# Designing an antibody Fv against an iron ABC transporter substrate-binding protein

The target was an iron ABC transporter substrate-binding protein from an unclassified Picosynechococcus, or possibly one domain of it.

Target sequence: MANITYVPANKDVIAADGANLREKALQNGVDLYTFGGKLMNCGGVGQCGTCIVEILEGMENLSPKTDFEERRLKRKPPTYRLACQTLAHGDVVVKTKP

Starting Fv, numbered sequentially along each chain: VH: QVQLQESGPGLVKPSETLSLTCTVSGFSEKFFLIHWVRQAPGKGLEWLGVITPSGWTNYNTPFTSRLTISVDTSKNQFSLKLSSVTAADTAVYYCARQRNGALLHWGQGTLVTVSS VL: EIVLTQSPDFQSVTPKEKVTITCRASQSIGDDLHWYQQKPDQSPKLLIKHASTLQSGIPSRFSGSGSGTDFTLTINSLEAEDAATYYCQQSYSSLLTFGQGTKLEIK

Folding the sequences together gives this model.
């Protein structure tokens, strides 16, 4: 089980091991997208790069960055992930819309 | 068992800075949110703000200009500073740990009186 | 800011009776409402999380219900030790707020 906390929305989600950060956010009413991202989001396949989050705690509990994440986030701090490409295998604190 | 302990001066002069520390012990988890909540004598609970061990903070709107919450992760200590205090800031101050979306673990609270 | 309004402010109650306390939010907050008990000179104690989930170790006479804007805390058979002040609190907004409190006293 993994406790996924989304901030600043202050939403805690208890999920099965390997839960997808985008799917759990949407299922629980957590807004991941800016206005532009809402127009361009790719439905979670990671092609548009609009589900960017910052990992405040628990980076070691996440699936490895994908090749697409490495390219899309190469100019971002190493704590940035694409929620749609990130699986949680333990507790994590996620800042939305960083 | 998770324990939270507030500490600091019980008396602060008007216009000065109120400074408190919350020490967290007995936890097995690394990832937690610490909230500060206060309660004026005979009044209700008032949320002040939240901090993560990484230093991310969010403050209640009336306090954004006067409140600083900080952390020293080497000591598991979370600090609250409230500047320019008045008698209206007299209260019991609590720190509390968020768990599963709610404030599960609370310190015993510490009374701070603002008086000349 | 999300305002939580509790009713009643104060209630004098007889042991073994059913007690109902309400909390109304100024906007819909889903089930992001939590209930706390505070006895004199003590810290608040979590009773109910997410509107209806009983916290571990809390007696089953406590229950919570509601969603959206209207929430209820129920004590099905009041015990003397339940004399306390009760607060609702929302976590839907990034700015947490509490209700004003409901004080229960024993007749």
């Amino acid at each position: 089980m993994a406790n996924i906390t989304y901030v600043p929305a202050n939403k805690d989600v208890i999920a099965a091991d390997g839960a997808n950060l985008r799917e759990k956010a949407l299922q629980n009413g957590v807004d991941l997208y800016t206005f532009g991202g809402k127009l361009m989001n790719c439905g979670g396949v990671g092609q548009c790069g609009t589900c960017i989050v910052e990992i405040l705690e628990g980076m070691e509990n996440l699936s490895p960055k994908t090749d697409f994440e490495e390219r899309r986030l190469k100019r971002k701090p190493p704590t940035y992930r694409l929620a749609c490409q990130t699986l949680a295998h333990g507790d994590v604190v996620v800042k939305t819309k960083p | 068992q998770v324990q939270l302990q507030e500490s600091g001066p019980g008396l602060v002069k008007p216009s000065e800075t109120l400074s408190l520390t919350c020490t967290v012990s007995g936890f097995s988890e690394k990832f937690f949110l610490i909230h500060w909540v206060r309660q004026a004598p005979g009044k209700g609970l008032e949320w002040l703000g939240v901090i993560t061990p990484s230093g991310w903070t969010n403050y209640n709107t009336p306090f954004t200009s006067r409140l600083t919450i900080s952390v020293d992760t080497s000591k598991n200590q979370f600090s609250l500073k409230l500047s320019s205090v008045t008698a209206a800031d007299t209260a019991v101050y609590y720190c509390a740990r968020q768990r599963n979306g709610a404030l599960l673990h609370w310190g015993q609270g510490t009374l701070v009186t603002v008086s000349s | 800011e999300i305002v939580l309004t509790q009713s009643p402010d104060f209630q004098s109650v007889t042991p073994k009776e059913k007690v109902t306390i309400t909390c109304r939010a100024s906007q819909s907050i889903g089930d992001d409402l939590h209930w706390y008990q505070q006895k004199p000179d003590q810290s608040p104690k979590l009773l109910i999380k997410h509107a209806s989930t009983l916290q571990s170790g809390i007696p089953s006479r406590f229950s919570g219900s509601g969603s959206g804007t209207d929430f209820t805390l129920t004590i099905n058979s009041l015990e003397a030790e339940d004399a306390a002040t009760y607060y609702c609190q929302q976590s839907y907004s990034s700015l947490l707020t509490f209700g004003q409190g409901t004080k229960l006293e024993i007749k």

Every structure and effect described here came from computed predictions, not from measurement.

## Round 1: heavy-chain L104D

Heavy-chain Leu104, in CDR-H3, had no lasting contact with the target. When L104D was introduced, predicted binding weakened, and the starting Fv remained the working design. The variant could not be placed reliably on the target, leaving the cause unclear.

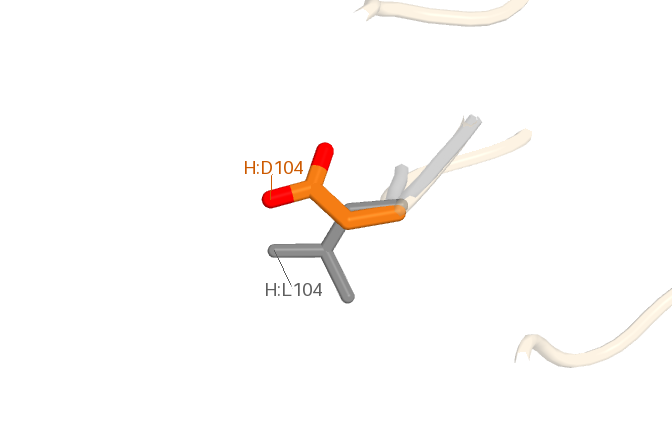
Heavy-chain L104D overlaid on the earlier pose, with the old side chain gray, the new one orange and no target residue (blue elsewhere) in range. In every panel, a dashed line is a polar contact in that particular model; the discussion ignores those that don't recur across predictions.

## Round 2: heavy-chain F31L

Heavy-chain Phe31, in CDR-H1, rested against target Glu57, Gly58 and Asp91. The F31L variant was predicted to bind worse and was dropped. No dependable pose emerged, but leucine may have covered this patch less well than a broad, flat ring.

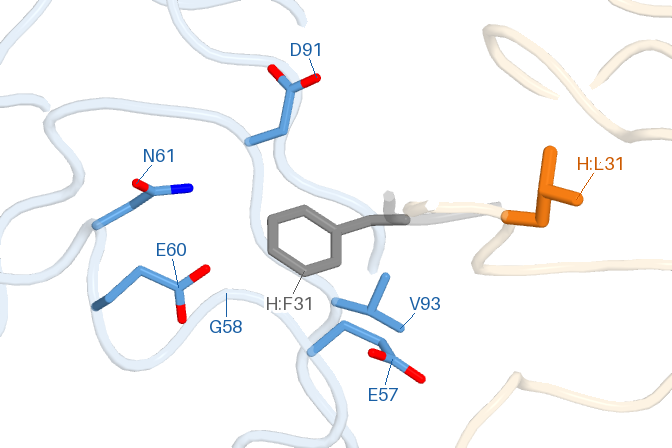
Heavy-chain F31L overlaid on the earlier pose, near target Glu57, Gly58, Asp91 and Val93.

## Round 3: heavy-chain T52L

Heavy-chain Thr52, in CDR-H2, only grazed target Leu56 and Glu57. According to the model, T52L likely diminished binding, so threonine stayed. The variant's placement was uncertain; perhaps the larger side chain lacked room.

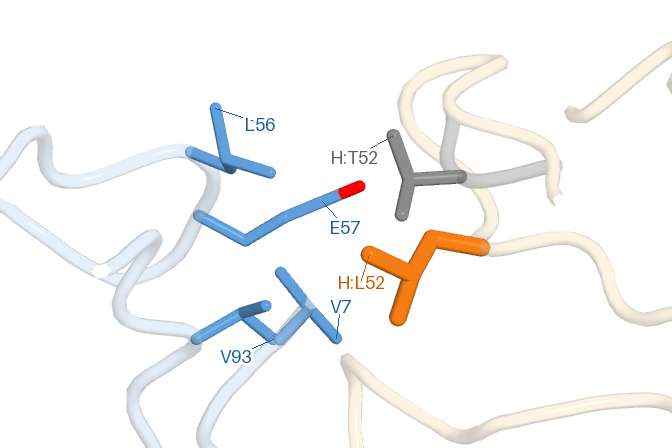
Heavy-chain T52L with target Val7, Leu56, Glu57 and Val93.

## Round 4: heavy-chain W56F

Heavy-chain Trp56, in CDR-H2, lay against target Val7, Pro8, Leu56 and Lys95. W56F made predicted binding weaker and was discarded. There was no trustworthy pose to inspect, but a single ring plausibly spanned less of this largely nonpolar surface.

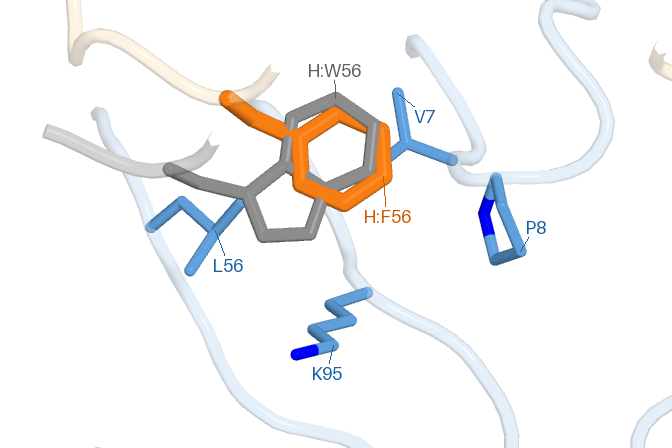
Heavy-chain W56F with target Val7, Pro8, Leu56 and Lys95.

## Round 5: heavy-chain H35Y

Heavy-chain His35, in CDR-H1, brushed target Asn10. The prediction for H35Y was sharply reduced binding, so histidine stayed. The model found no convincing complex, possibly because tyrosine was too long for the space beside that asparagine.

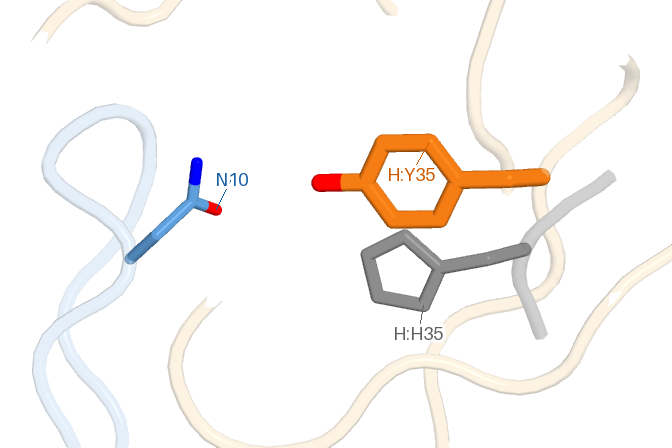
Heavy-chain H35Y with target Asn10.

## Round 6: heavy-chain P53Y

Heavy-chain Pro53, in CDR-H2, sat against target Glu57. P53Y was a predicted gain for binding and entered the working design.

The tyrosine's backbone hydrogen-bonded to target Glu57. Heavy-chain Phe31, Leu33 and Ser54 also gained packing against target Val93, Asn10 and Glu57, respectively. Proline restricts the backbone and lacks an amide hydrogen, so removing it may have mattered as much as adding the aromatic ring.

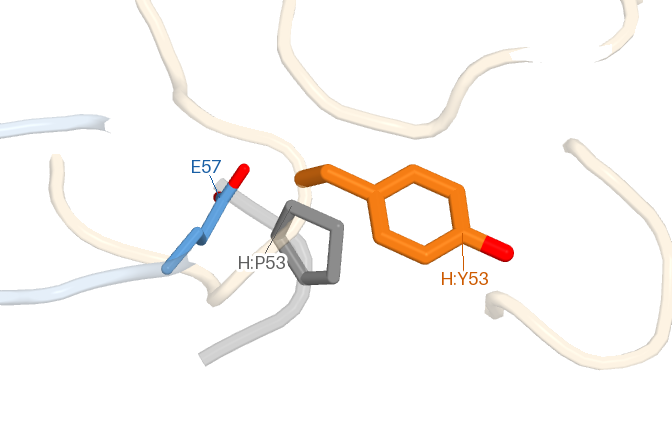
Heavy-chain P53Y with target Glu57.

## Round 7: heavy-chain L104D

With P53Y in place, heavy-chain Leu104 still made no stable target contact. When L104D was added, modelled binding weakened, and leucine was retained. Aspartate did not engage the target either, while heavy-chain Phe31 lost target Val93 and light-chain Ser94 lost target Pro8, suggesting an indirect disturbance.

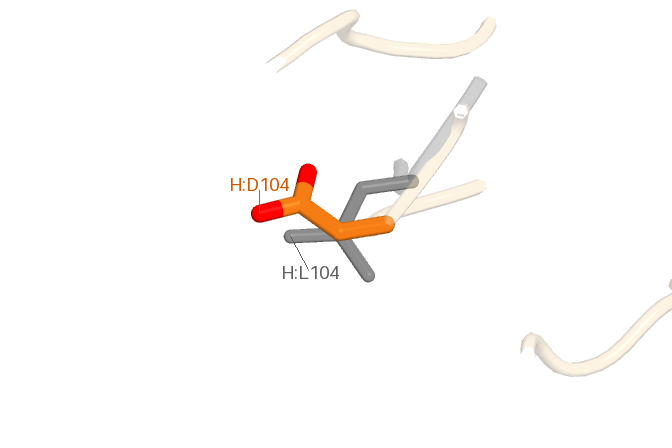
Heavy-chain L104D, with no target residue close enough to draw.

## Round 8: light-chain S94K

Light-chain Ser94, in CDR-L3, nestled against target Pro8 and made a backbone hydrogen bond to target Asn10. The S94K variant was expected to bind far worse and was rejected. It gave no reliable pose; a long, charged side chain may have prevented the close approach that serine allowed.

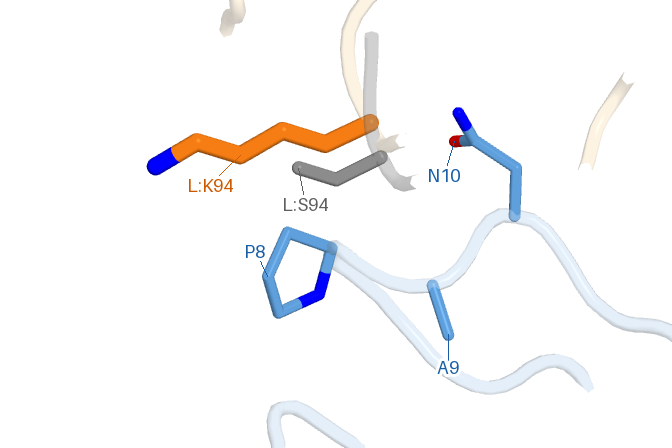
Light-chain S94K with target Pro8, Ala9 and Asn10.

## Round 9: heavy-chain G101N

Heavy-chain Gly101, in CDR-H3, hydrogen-bonded through its backbone to target Asp12. By the model's account, G101N likely enhanced binding, and the swap was carried forward.

Asparagine kept that bond, leaned on target Lys11 and added a hydrogen bond to the backbone of target Asp12. Its amide probably helped by engaging a polar group that glycine had no side chain to reach.

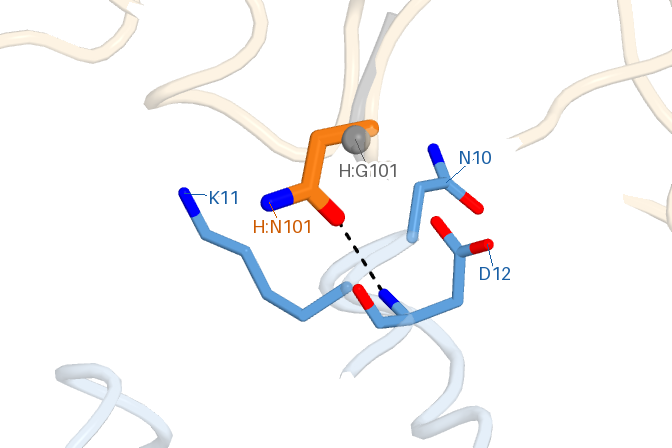
Heavy-chain G101N with target Asn10, Lys11 and Asp12.

## Round 10: heavy-chain L104D

After G101N, heavy-chain Leu104 still had no regular partner on the target. L104D made computed binding weaker and was left out.

Aspartate likewise found no partner, but contacts moved elsewhere. Heavy-chain Arg99 gained target Asn3, heavy-chain Trp56 lost target Lys95, and light-chain Ser94 traded target Pro8 for Ala9. Losses in three backgrounds suggested that leucine supported the antibody's own structure in a way a charged residue could not.

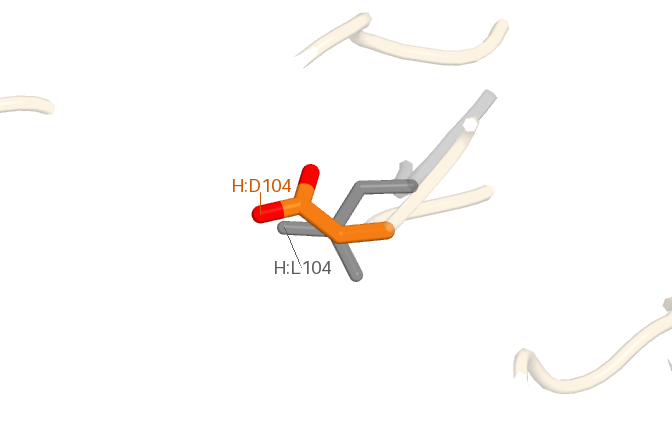
Heavy-chain L104D, with no target residue within drawing range.

## Round 11: light-chain L96W

Light-chain Leu96, in CDR-L3, just reached target Asn10. For L96W, the predicted call was much weaker binding, so leucine stayed. Tryptophan pressed against target Asn10, while heavy-chain Leu33 lost its contact there. The bulky ring may have gained its contact by crowding the neighbouring interface.

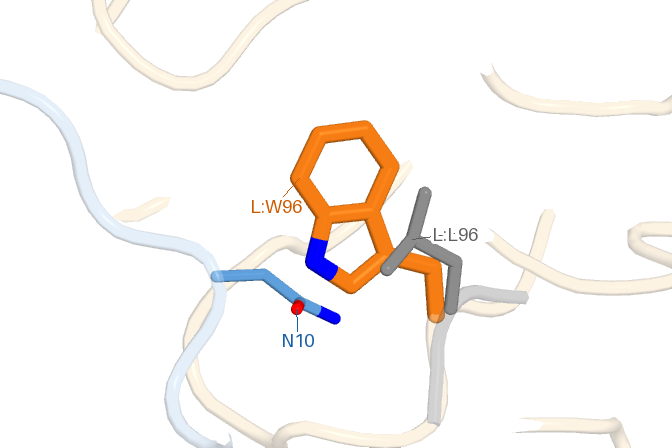
Light-chain L96W with target Asn10.

## Round 12: heavy-chain I34L

Heavy-chain Ile34, in CDR-H1, had no persistent target contact. I34L was a gain for predicted binding and joined P53Y and G101N in the working design.

Leucine made no steady contact either. However, heavy-chain Lys30 formed a salt bridge with target Glu57, while heavy-chain Tyr53 and Ser54 each gave up a hydrogen bond to it. The altered branching may have repositioned the loop in favor of the charge pair.

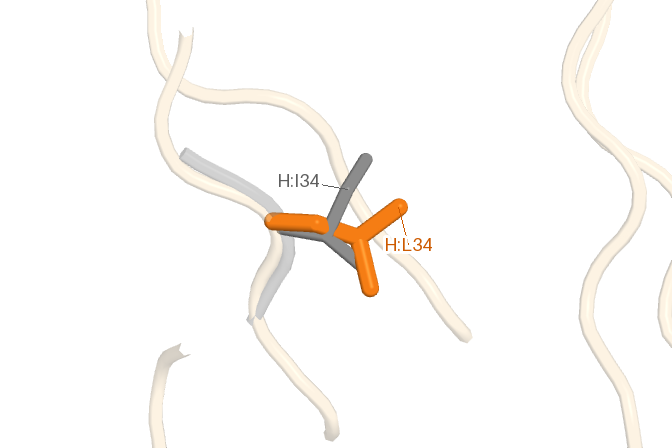
Heavy-chain I34L, with no target residue near enough to show.

## Round 13: heavy-chain T52M

Heavy-chain Thr52 now lightly touched target Val7, Leu56 and Val93. When T52M was introduced, predicted binding fell steeply, and the swap was dropped.

Methionine packed against both valines, but the salt bridge from heavy-chain Lys30 disappeared, and heavy-chain Leu33 and Ser54 lost target Val7 and Leu56, respectively. Together with T52L, this suggested that extra bulk here held the surfaces apart.

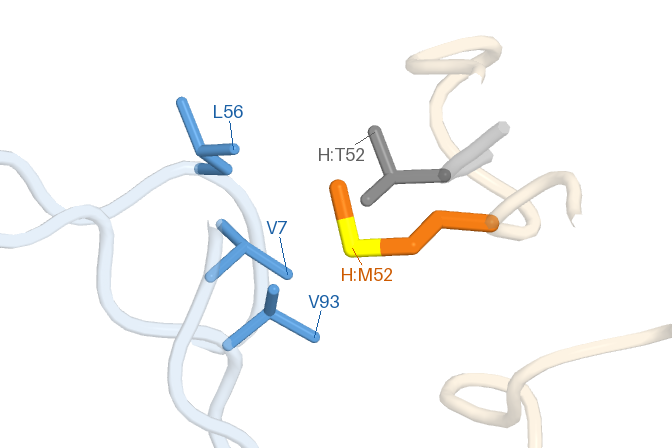
Heavy-chain T52M with target Val7, Leu56 and Val93.

## Round 14: heavy-chain N101Q

Heavy-chain Asn101 lay against target Lys11 and hydrogen-bonded to target Asp12 through both backbone and side chain. The N101Q variant was predicted to bind about equally, so asparagine stayed.

Glutamine kept the packing and the backbone bond, but its amide bonded to target Lys11 instead. Light-chain Ser91 lost its backbone bond to that lysine, so the gains and losses may have cancelled.

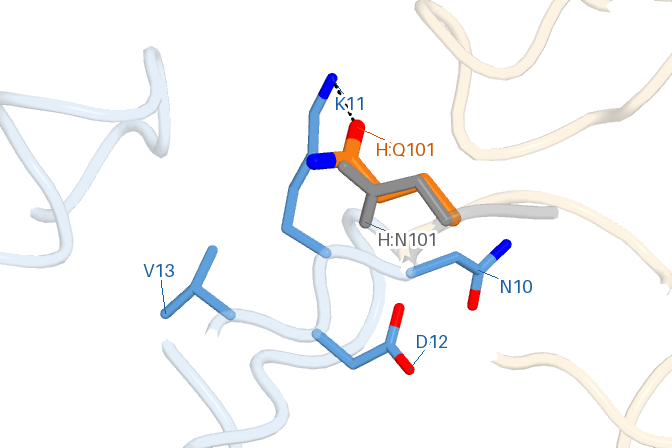
Heavy-chain N101Q with target Asn10, Lys11, Asp12 and Val13.

## Round 15: heavy-chain Q98R

Heavy-chain Gln98, in CDR-H3, hydrogen-bonded to target Asp12 and the backbone of target Asn10. The model indicated that Q98R likely diminished binding, and glutamine was kept.

Arginine formed a salt bridge with target Asp12 and both packed and hydrogen-bonded with target Asn10, while heavy-chain Asn101 gained packing against that aspartate. Yet heavy-chain Lys30, Phe31 and Leu33 lost contacts with target Glu57, Val93 and Val7, respectively. Accommodating the longer side chain apparently cost more in CDR-H1 than it earned locally.

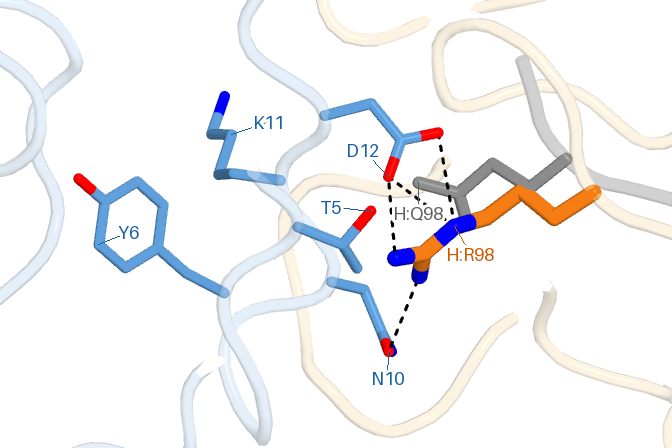
Heavy-chain Q98R with target Thr5, Tyr6, Asn10, Lys11 and Asp12.

## Round 16: light-chain L96T

Light-chain Leu96 still only skimmed target Asn10. L96T was roughly binding-neutral in the prediction and was not adopted. Threonine made no sustained target contact, suggesting that this light touch was dispensable and that tryptophan's problem had been size.

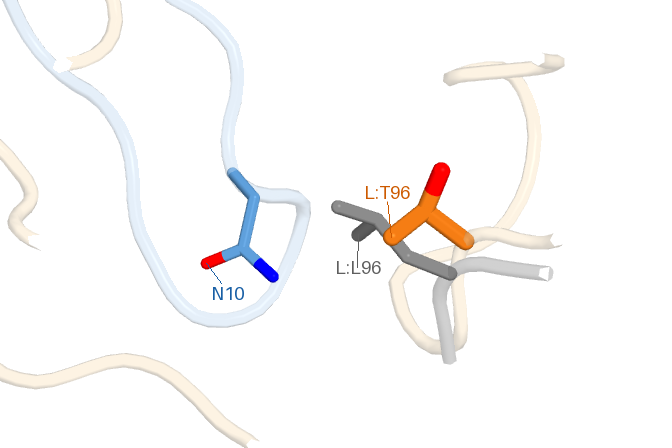
Light-chain L96T with target Asn10.

## Round 17: heavy-chain N101L

Heavy-chain Asn101 met target Lys11 and hydrogen-bonded to target Asp12. For N101L, the prediction was greatly reduced binding, and the working design stood.

Leucine preserved the packing and its own backbone bond but could not make the side-chain bond. Heavy-chain Leu33 also lost target Val7. Since glutamine had been tolerated, a side chain here seemed to need a polar tip.

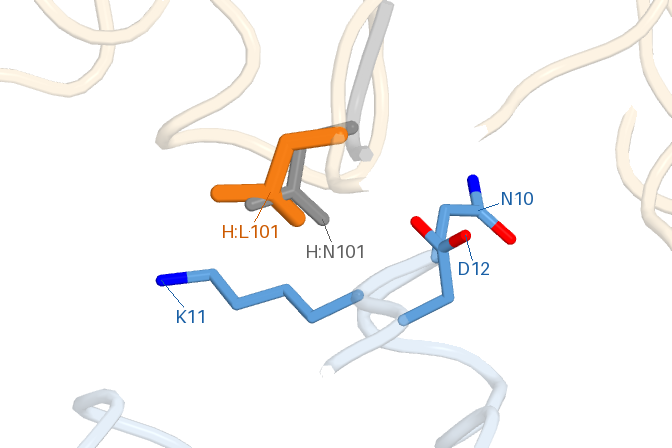
Heavy-chain N101L with target Asn10, Lys11 and Asp12.

## Round 18: heavy-chain E29R

Heavy-chain Glu29, in CDR-H1, sat near target Asp91, another negative charge. E29R was computed to be about binding-neutral, so glutamate remained. Arginine formed a salt bridge with that aspartate, and the contacts did not explain why this brought no benefit.

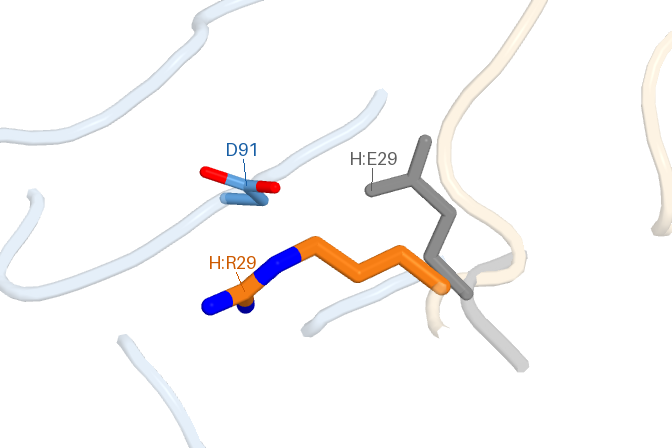
Heavy-chain E29R with target Asp91.

## The final design and what the target wanted

The best design carried heavy-chain I34L/P53Y/G101N. It was predicted to bind far better than the starting Fv, with a confidently modelled interface.

Final sequence: VH: QVQLQESGPGLVKPSETLSLTCTVSGFSEKFFLLHWVRQAPGKGLEWLGVITYSGWTNYNTPFTSRLTISVDTSKNQFSLKLSSVTAADTAVYYCARQRNNALLHWGQGTLVTVSS VL: EIVLTQSPDFQSVTPKEKVTITCRASQSIGDDLHWYQQKPDQSPKLLIKHASTLQSGIPSRFSGSGSGTDFTLTINSLEAEDAATYYCQQSYSSLLTFGQGTKLEIK

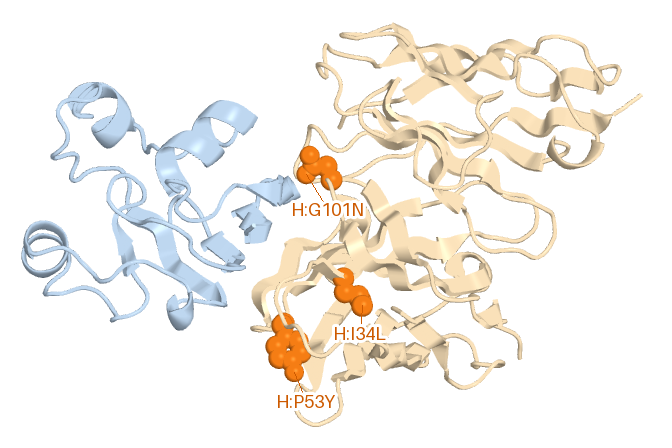
The final complex, with the target pale blue, the binder pale orange and the side chains changed from the start as orange spheres.

Along target Asn10, Lys11 and Asp12, the predictions favored polar partners. These were amides at heavy-chain positions 98 and 101, a salt bridge from light-chain Asp32, and backbone bonds from heavy-chain Asn100 and Asn101 and light-chain Ser91 and Ser94.

Elsewhere they favored broad aromatic rings: heavy-chain Trp56 over target Val7, Pro8, Leu56 and Lys95, and heavy-chain Phe31 over target Glu57, Gly58 and Asp91 through Val93. Heavy-chain Leu33 added packing at target Thr5, Val7 and Asn10. Target Glu57 was held by heavy-chain Lys30, Tyr53 and Ser54, probably with indirect help from heavy-chain Leu34.

The predictions disfavored extra bulk at heavy-chain positions 35, 52 and 98 and light-chain positions 94 and 96. In the heavy chain, they also argued against smaller side chains at 31 and 56, leucine at 101 and aspartate at 104. A new contact was not enough in itself, since it often came at the expense of others.